Biochemist: The target is a tetratricopeptide repeat protein from Bacteroidota: MASFERIEQIKTFLEKTPEDAFLNYALAIEYIALNKDDEAKSIFVKLIEVQPDYFATYYHLAKLYEREANDSKAIATYEAGINVTKRLGEKHALSELSAALEELTF

The starting nanobody, numbered sequentially like the target, is: QVKLEESGGGLVQAGGSLRLSCAASGSLSSFALMGWFRQAPGKEREFVADIYIERGLIYYADSVKGRFTIYRDNYKNTVYLQMNSLKPEDTAVYYCNALSIREARYYWGQGTQVTVSS

Modelled complex:
């Protein structure tokens, strides 16, 4: 299947640069699009551990926790992303994370 | 919401060239990747080419390597597929495909017909 081929492509690129944040992020997004949430979560958790300032991770990981009805982890993930984006001055991402957290907790 | 509009298809003689365009409704930076698939009558949709937007990494199906080139124009929010040395076997509807970063889902264009006559 074409989507499976794309995953193998990204993995091939990652053989040369295994810690590349964008490629790992792209692989996780591919997994979400294929309804492979566990695989995507594993990648996002690792991304936060190794590269906590790659702030794109927080929104998607929090959304994964929401989908599995783990609101406490979703809230914690949104709050972590809010702290990171505040520190980095990333206003758009900060607003986005804040809106998602407010929607979840309202 | 993402909209993808393909254009540039048509009828061409074997050995000829066409350039397909896929215009996105917003910035290309909103996508992790964009690419092209094709579907001939009675066959499954098959992969043609991908471009990973941030780093410009490119991958081609073996059947089109050396004949097709994928590239982008960020100012026009458009991805192109230059198709050279066309063969009757390239006859298909060509679909643009994009993976949205924010929504984590695929979007598809409506397709553009490419017909290569012998």
């Amino acid at each position: 299947m074409a989507s499976f081929e794309r995953i193998e492509q990204i993995k091939t690129f990652l053989e040369k640069t295994p810690e590349d944040a964008f490629l790992n992020y792209a692989l996780a997004i591919e997994y979400i699009a294929l309804n492979k949430d566990d695989e995507a979560k594993s990648i996002f958790v690792k991304l936060i551990e190794v590269q906590p300032d790659y702030f794109a991770t927080y929104y998607h990981l929090a959304k994964l926790y929401e989908r599995e009805a783990n609101d406490s982890k979703a809230i914690a993930t949104y709050e972590a992303g809010i702290n990171v984006t505040k520190r980095l001055g990333e206003k758009h991402a900060l607003s986005e994370l804040s809106a998602a957290l407010e929607e979840l907790t309202f | 919401q993402v909209k993808l509009e393909e254009s540039g298809g048509g009828l061409v003689q074997a050995g000829g060239s066409l350039r397909l365009s896929c215009a996105a409704s917003g910035s290309l930076s909103s996508f992790a990747l964009m690419g092209w698939f094709r579907q001939a009558p009675g066959k499954e949709r098959e992969f043609v080419a991908d471009i990973y937007i941030e780093r410009g990494l490119i991958y081609y199906a073996d059947s089109v390597k050396g004949r097709f080139t994928i590239y982008r124009d960020n100012y026009k929010n458009t991805v192109y597929l230059q198709m050279n040395s066309l063969k009757p076997e390239d006859t298909a509807v060509y679909y643009c495909n994009a993976l949205s970063i924010r929504e984590a889902r695929y979007y598809w264009g409506q397709g553009t017909q490419v017909t290569v006559s012998s």

Structural biologist: All structures and effects on binding here are computed predictions, not measurements.

Biochemist: Where does Tyr59Asp/Ile101Leu/Tyr106Phe stand against the starting design, our first reference?

Structural biologist: Far behind, as predicted, with no reliable pose. In the reference, binder Tyr59 lies against target Glu5 and Gln9, and binder Tyr106 hydrogen-bonds to target Glu30. Aspartate might repel Glu5, and phenylalanine lacks the hydroxyl, but neither is separable from the mutation at 101.

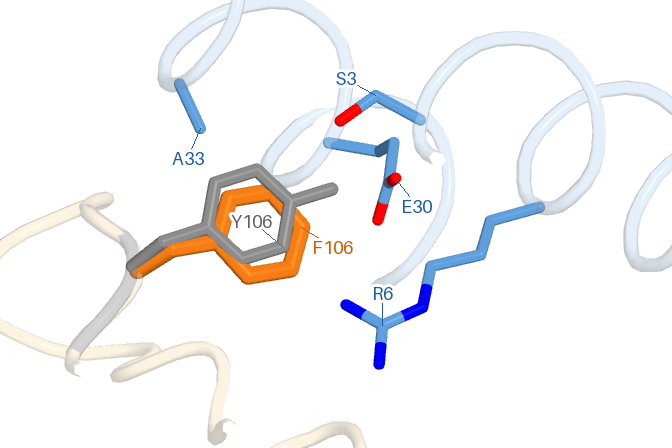
Tyr106Phe overlaid on the reference pose near target Glu30 and Ala33, with the old side chain gray, the new orange and target residues blue. Here and below, any dashes link polar atoms that lie close in one sampled model; a bond that most other predictions lack is treated as absent in the text.

Biochemist: Is Leu33Val, in CDR1, beneficial, detrimental or neutral?

Structural biologist: Beneficial in the model, so it becomes the reference. Both side chains touch target Arg6, and binder Tyr106 gains packing against target Glu30. The smaller valine may let its neighbours settle, though the contacts say little about why.

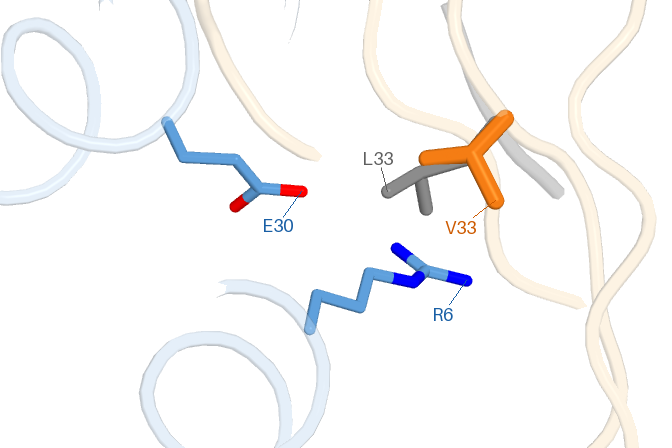
Leu33Val beside target Arg6 and Glu30.

Biochemist: Is binding up, down or flat after Arg55Asn/Ala104Ser/Tyr106Arg?

Structural biologist: Predicted down, and the pose changes. Binder residue 55 trades its salt bridge with target Asp20 for a hydrogen bond to Tyr25, and 104 trades packing on target Ile32 for a hydrogen bond to Asn35. The new Arg106 pairs with target Glu30 but leaves Ala33. These polar contacts apparently don't repay what is lost.

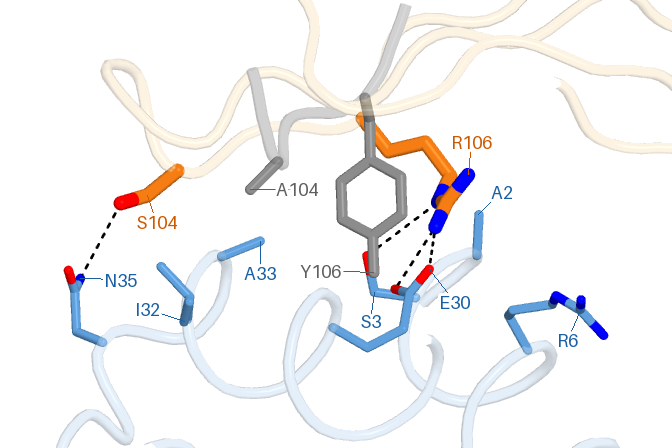
Tyr106Arg and Ala104Ser with target Glu30, Ile32, Ala33 and Asn35.

Biochemist: How does Tyr52Glu compare with the reference?

Structural biologist: It is predicted far behind, without a dependable pose. Tyr52, in CDR2, rests on target Ile10 and Phe22. Glutamate replaces that ring with a charge, which is probably costly to bury against hydrophobic side chains.

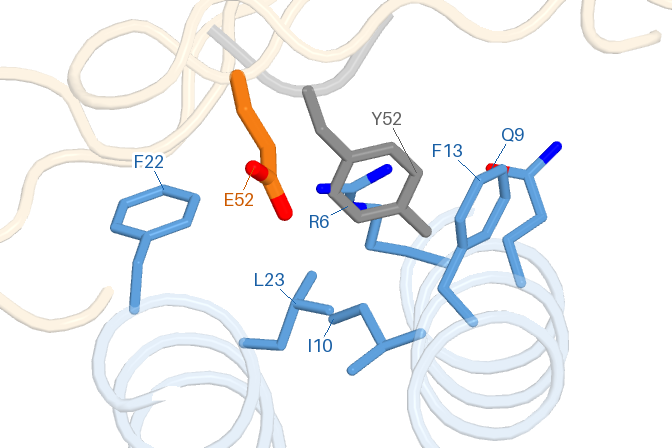
Tyr52Glu near target Ile10, Phe13 and Phe22.

Biochemist: Which label fits Leu57Thr?

Structural biologist: Strongly detrimental, by prediction. Binder residue 57 touches target Phe13 either way, so the contacts don't explain the drop. Shorter, more polar threonine may cover that ring less well.

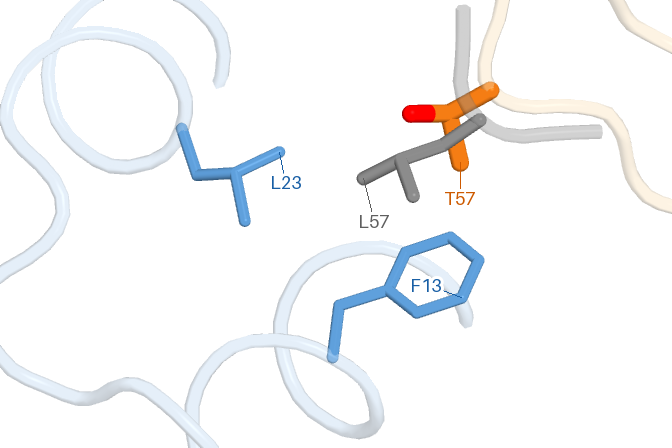
Leu57Thr beside target Phe13 and Leu23.

Biochemist: Which way does binding go with Arg55Ala/Asn97Asp/Tyr106Leu?

Structural biologist: Sharply down in the prediction, and no convincing pose emerges. Alanine cannot form the salt bridge to target Asp20, and leucine cannot hydrogen-bond to target Glu30. Binder Asn97 hydrogen-bonds to target Arg6, which aspartate might also do, but its own effect is hidden among the others.

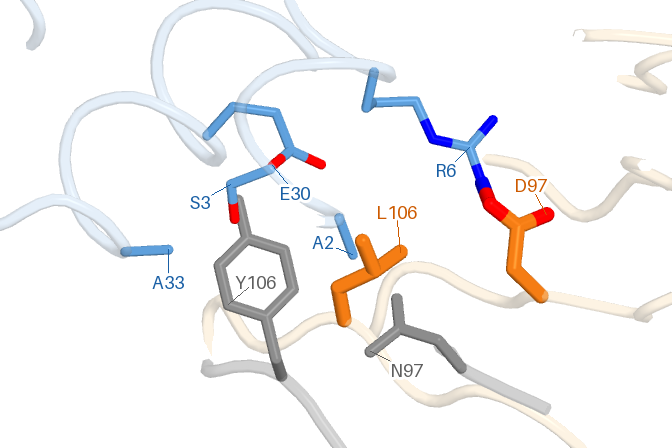
Tyr106Leu and Asn97Asp near target Arg6, Glu30 and Ala33.

Biochemist: Where does Val33Trp stand?

Structural biologist: About level in predicted binding, so valine stays. Tryptophan keeps the contact with target Arg6 and adds a hydrogen bond to Glu30, while binder Tyr106 loses its packing on target Ser3. A large ring fits here, but gain and loss may cancel.

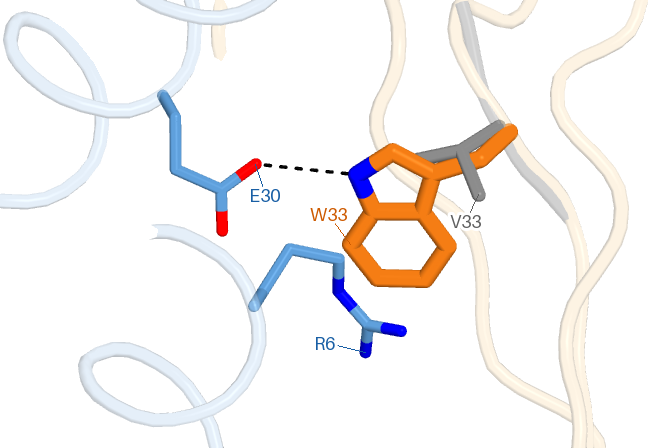
Val33Trp beside target Arg6 and Glu30.

Biochemist: Is Tyr106Lys helpful, harmful or neutral?

Structural biologist: Harmful, the model says. Tyrosine packs against target Ser3, Glu30 and Ala33 and hydrogen-bonds to Glu30. Lysine makes a salt bridge to Glu30 and a hydrogen bond to Ser3, but brings its positive charge close to target Arg6. Repulsion and the missing ring plausibly outweigh those bonds.

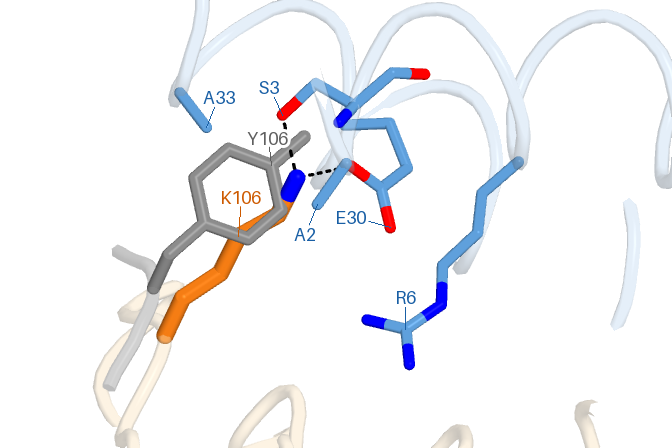
Tyr106Lys among target Ser3, Arg6, Glu30 and Ala33.

Biochemist: Up, down or flat for Ala32Asn/Ile58Thr/Glu103Asp?

Structural biologist: Far down, as computed, with no trustworthy pose. Binder Ala32 only grazes target Phe22, Ile58 just brushes target Phe13, and Glu103 has no lasting contact, so lost contacts hardly explain it. Polar asparagine may sit poorly beside Phe22, but that is a guess.

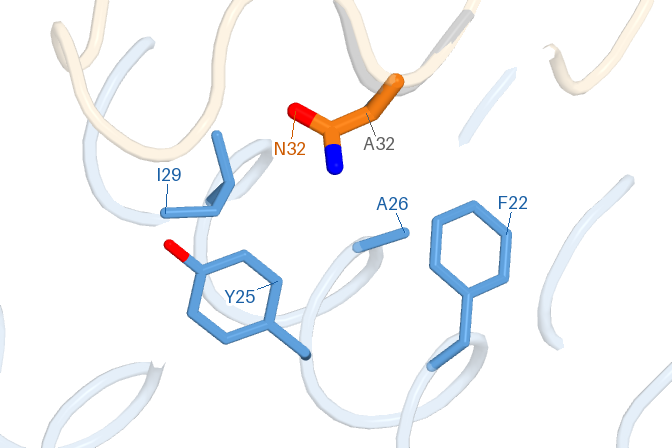
Ala32Asn overlaid on the reference pose near target Phe22, Ala26 and Ile29.

Biochemist: Where does Ala32Leu/Tyr59Ile fall relative to the reference?

Structural biologist: Far ahead in the prediction, making it the new reference. Leucine reaches target Phe22, Ala26 and Ile29, a hydrophobic patch that alanine left largely uncovered. Ile59 keeps the contact with target Gln9 and adds Phe13. Filling the patch is an attractive explanation, although the mutations arrive together.

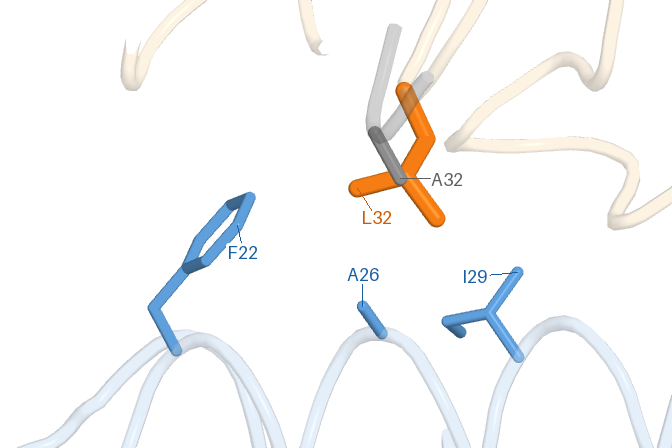
Ala32Leu with target Phe22, Ala26 and Ile29.

Biochemist: How would you label Ile58Thr/Ile59Tyr/Ser100Arg?

Structural biologist: Beneficial, by prediction, and all three carry forward. The restored Tyr59 touches target Gln9 and Phe13 as isoleucine does, so isoleucine looks dispensable. Thr58 only skims target Phe13, and Arg100 gives up serine's faint contact with target Ile29. Elsewhere, binder Asp50 and Tyr52 gain hydrogen bonds to target Gln9. The benefit may be indirect, and no single mutation can claim it.

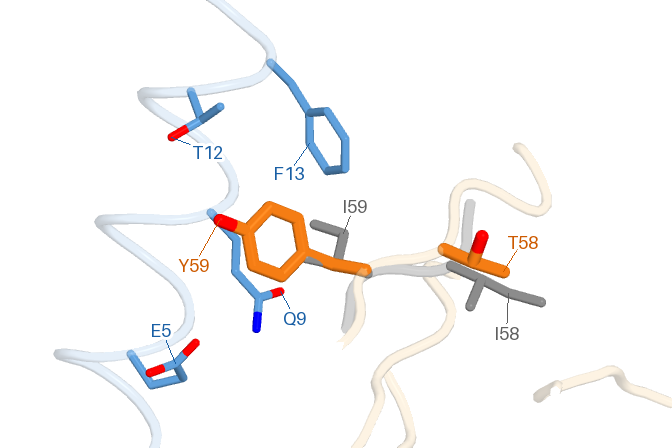
Ile59Tyr and Ile58Thr near target Gln9 and Phe13.

Biochemist: What does Tyr106Lys do to binding on this reference?

Structural biologist: The prediction goes far down. Tyrosine now packs against target Ala2, Ser3, Arg6 and Ala33, with hydrogen bonds to Ser3 and Glu30. Lysine retains polar links to Ser3 and Glu30, but loses the packing and again approaches Arg6. Binder Tyr52 also loses its hydrogen bond to target Gln9. With the ring more engaged, there is presumably more to lose.

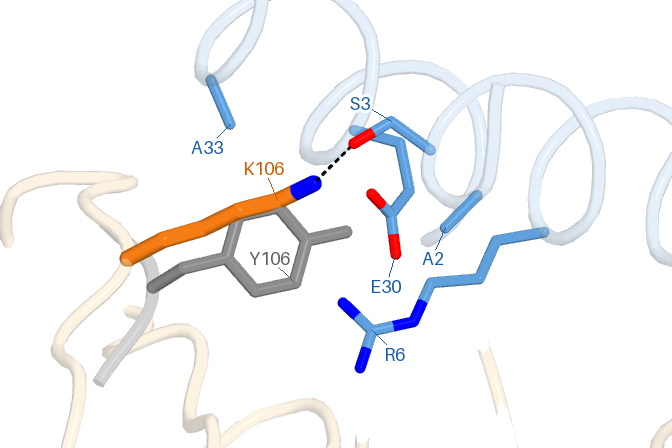
Tyr106Lys among target Ala2, Ser3, Arg6, Glu30 and Ala33.

Biochemist: Is Tyr52Asn/Arg55Leu/Tyr59Arg ahead, behind or level?

Structural biologist: Predicted far behind, with no credible pose. It removes both CDR2 tyrosines that lie against target Phe13, along with the charge that pairs with target Asp20. Any of these losses could matter.

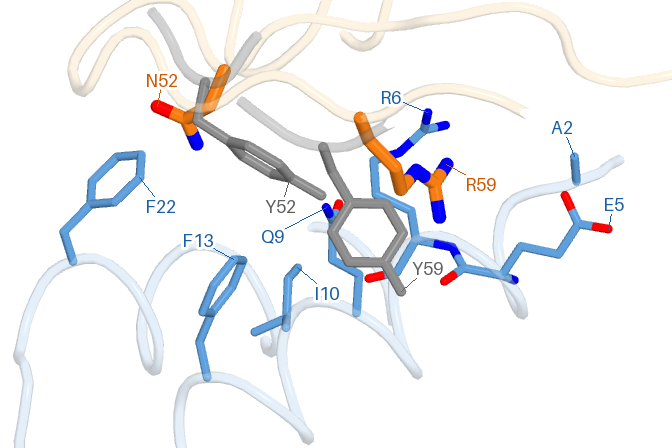
Tyr59Arg and Tyr52Asn near target Gln9, Ile10, Phe13 and Phe22.

Biochemist: What label does Tyr52Glu get in this background?

Structural biologist: Severely detrimental in the model, which again finds no reliable pose. Tyrosine here hydrogen-bonds to target Gln9 and covers Ile10, Phe13 and Phe22. Glutamate could accept a hydrogen bond, but probably cannot replace that hydrophobic surface.

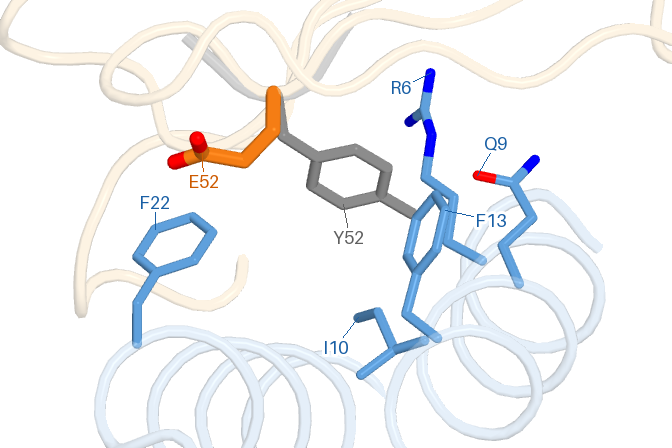
Tyr52Glu overlaid on the reference pose near target Gln9, Ile10, Phe13 and Phe22.

Biochemist: Does binding rise, fall or stay flat with Tyr52Trp?

Structural biologist: It is predicted roughly flat, so tyrosine stays. Tryptophan preserves the hydrophobic contacts and the hydrogen bond to target Gln9, and extends to Arg6 and Ala26, while binder Tyr106 loses its hydrogen bonding to target Ser3. Together with the glutamate variants, this suggests that 52 needs an aromatic ring and gains little from extra bulk.

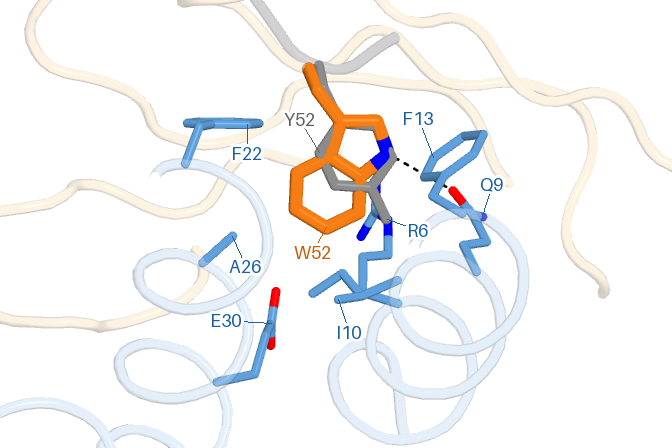
Tyr52Trp among target Gln9, Ile10, Phe13, Phe22 and Ala26.

Biochemist: Where does Asp50Gly/Arg55Gly/Leu99Ile stand?

Structural biologist: Far behind by prediction, in a different pose. The glycines remove the salt bridges from binder Asp50 to target Arg6 and from binder Arg55 to target Asp20. Binder residue 99 moves from target Ile29 to Phe22, Tyr25 and Tyr54. Those charge pairs may hold the nanobody in register, though neither is tested alone.

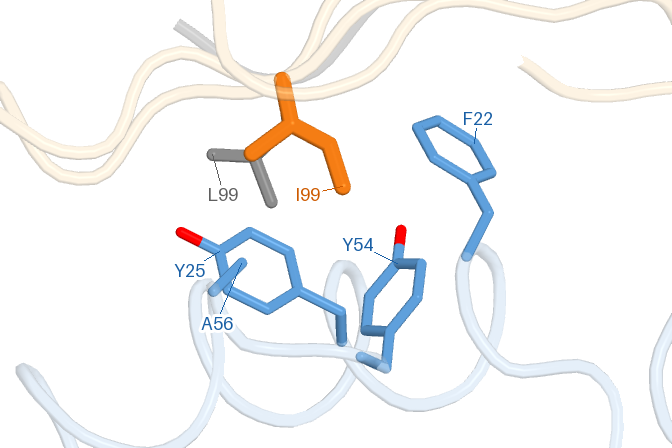
Leu99Ile with the old binder overlaid on the new pose, near target Phe22, Tyr25 and Tyr54.

Biochemist: Which design is best overall?

Structural biologist: The one carrying Ala32Leu/Leu33Val/Ile58Thr/Ser100Arg, predicted to bind far better than the start, with a confidently modelled interface: QVKLEESGGGLVQAGGSLRLSCAASGSLSSFLVMGWFRQAPGKEREFVADIYIERGLTYYADSVKGRFTIYRDNYKNTVYLQMNSLKPEDTAVYYCNALRIREARYYWGQGTQVTVSS

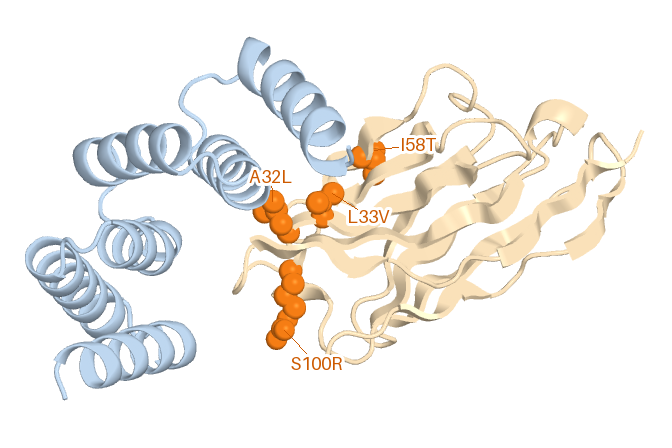
The final complex, with the target pale blue, the binder pale orange and side chains that differ from the start as orange spheres.

Biochemist: So what does this target want from a binder?

Structural biologist: The predictions favor hydrophobic cover for its helices, with well-placed polar partners around it. On the binder, that means tyrosine or tryptophan at 52 against target Ile10, Phe13 and Phe22, leucine at 57 against Phe13, and probably leucine at 32 against Phe22, Ala26 and Ile29. Binder position 106 favors tyrosine, which both packs and hydrogen-bonds between target Ser3 and Glu30. Valine or tryptophan suits 33, and tyrosine or isoleucine fits 59.

The best model also pairs binder Asp50, Arg55 and Arg102 with target Arg6, Asp20 and Glu96 respectively, though their separate contributions are untested. The predictions argue against glutamate at 52, threonine at 57, a positive charge at 106 beside target Arg6, and combinations that strip away the CDR2 salt bridges.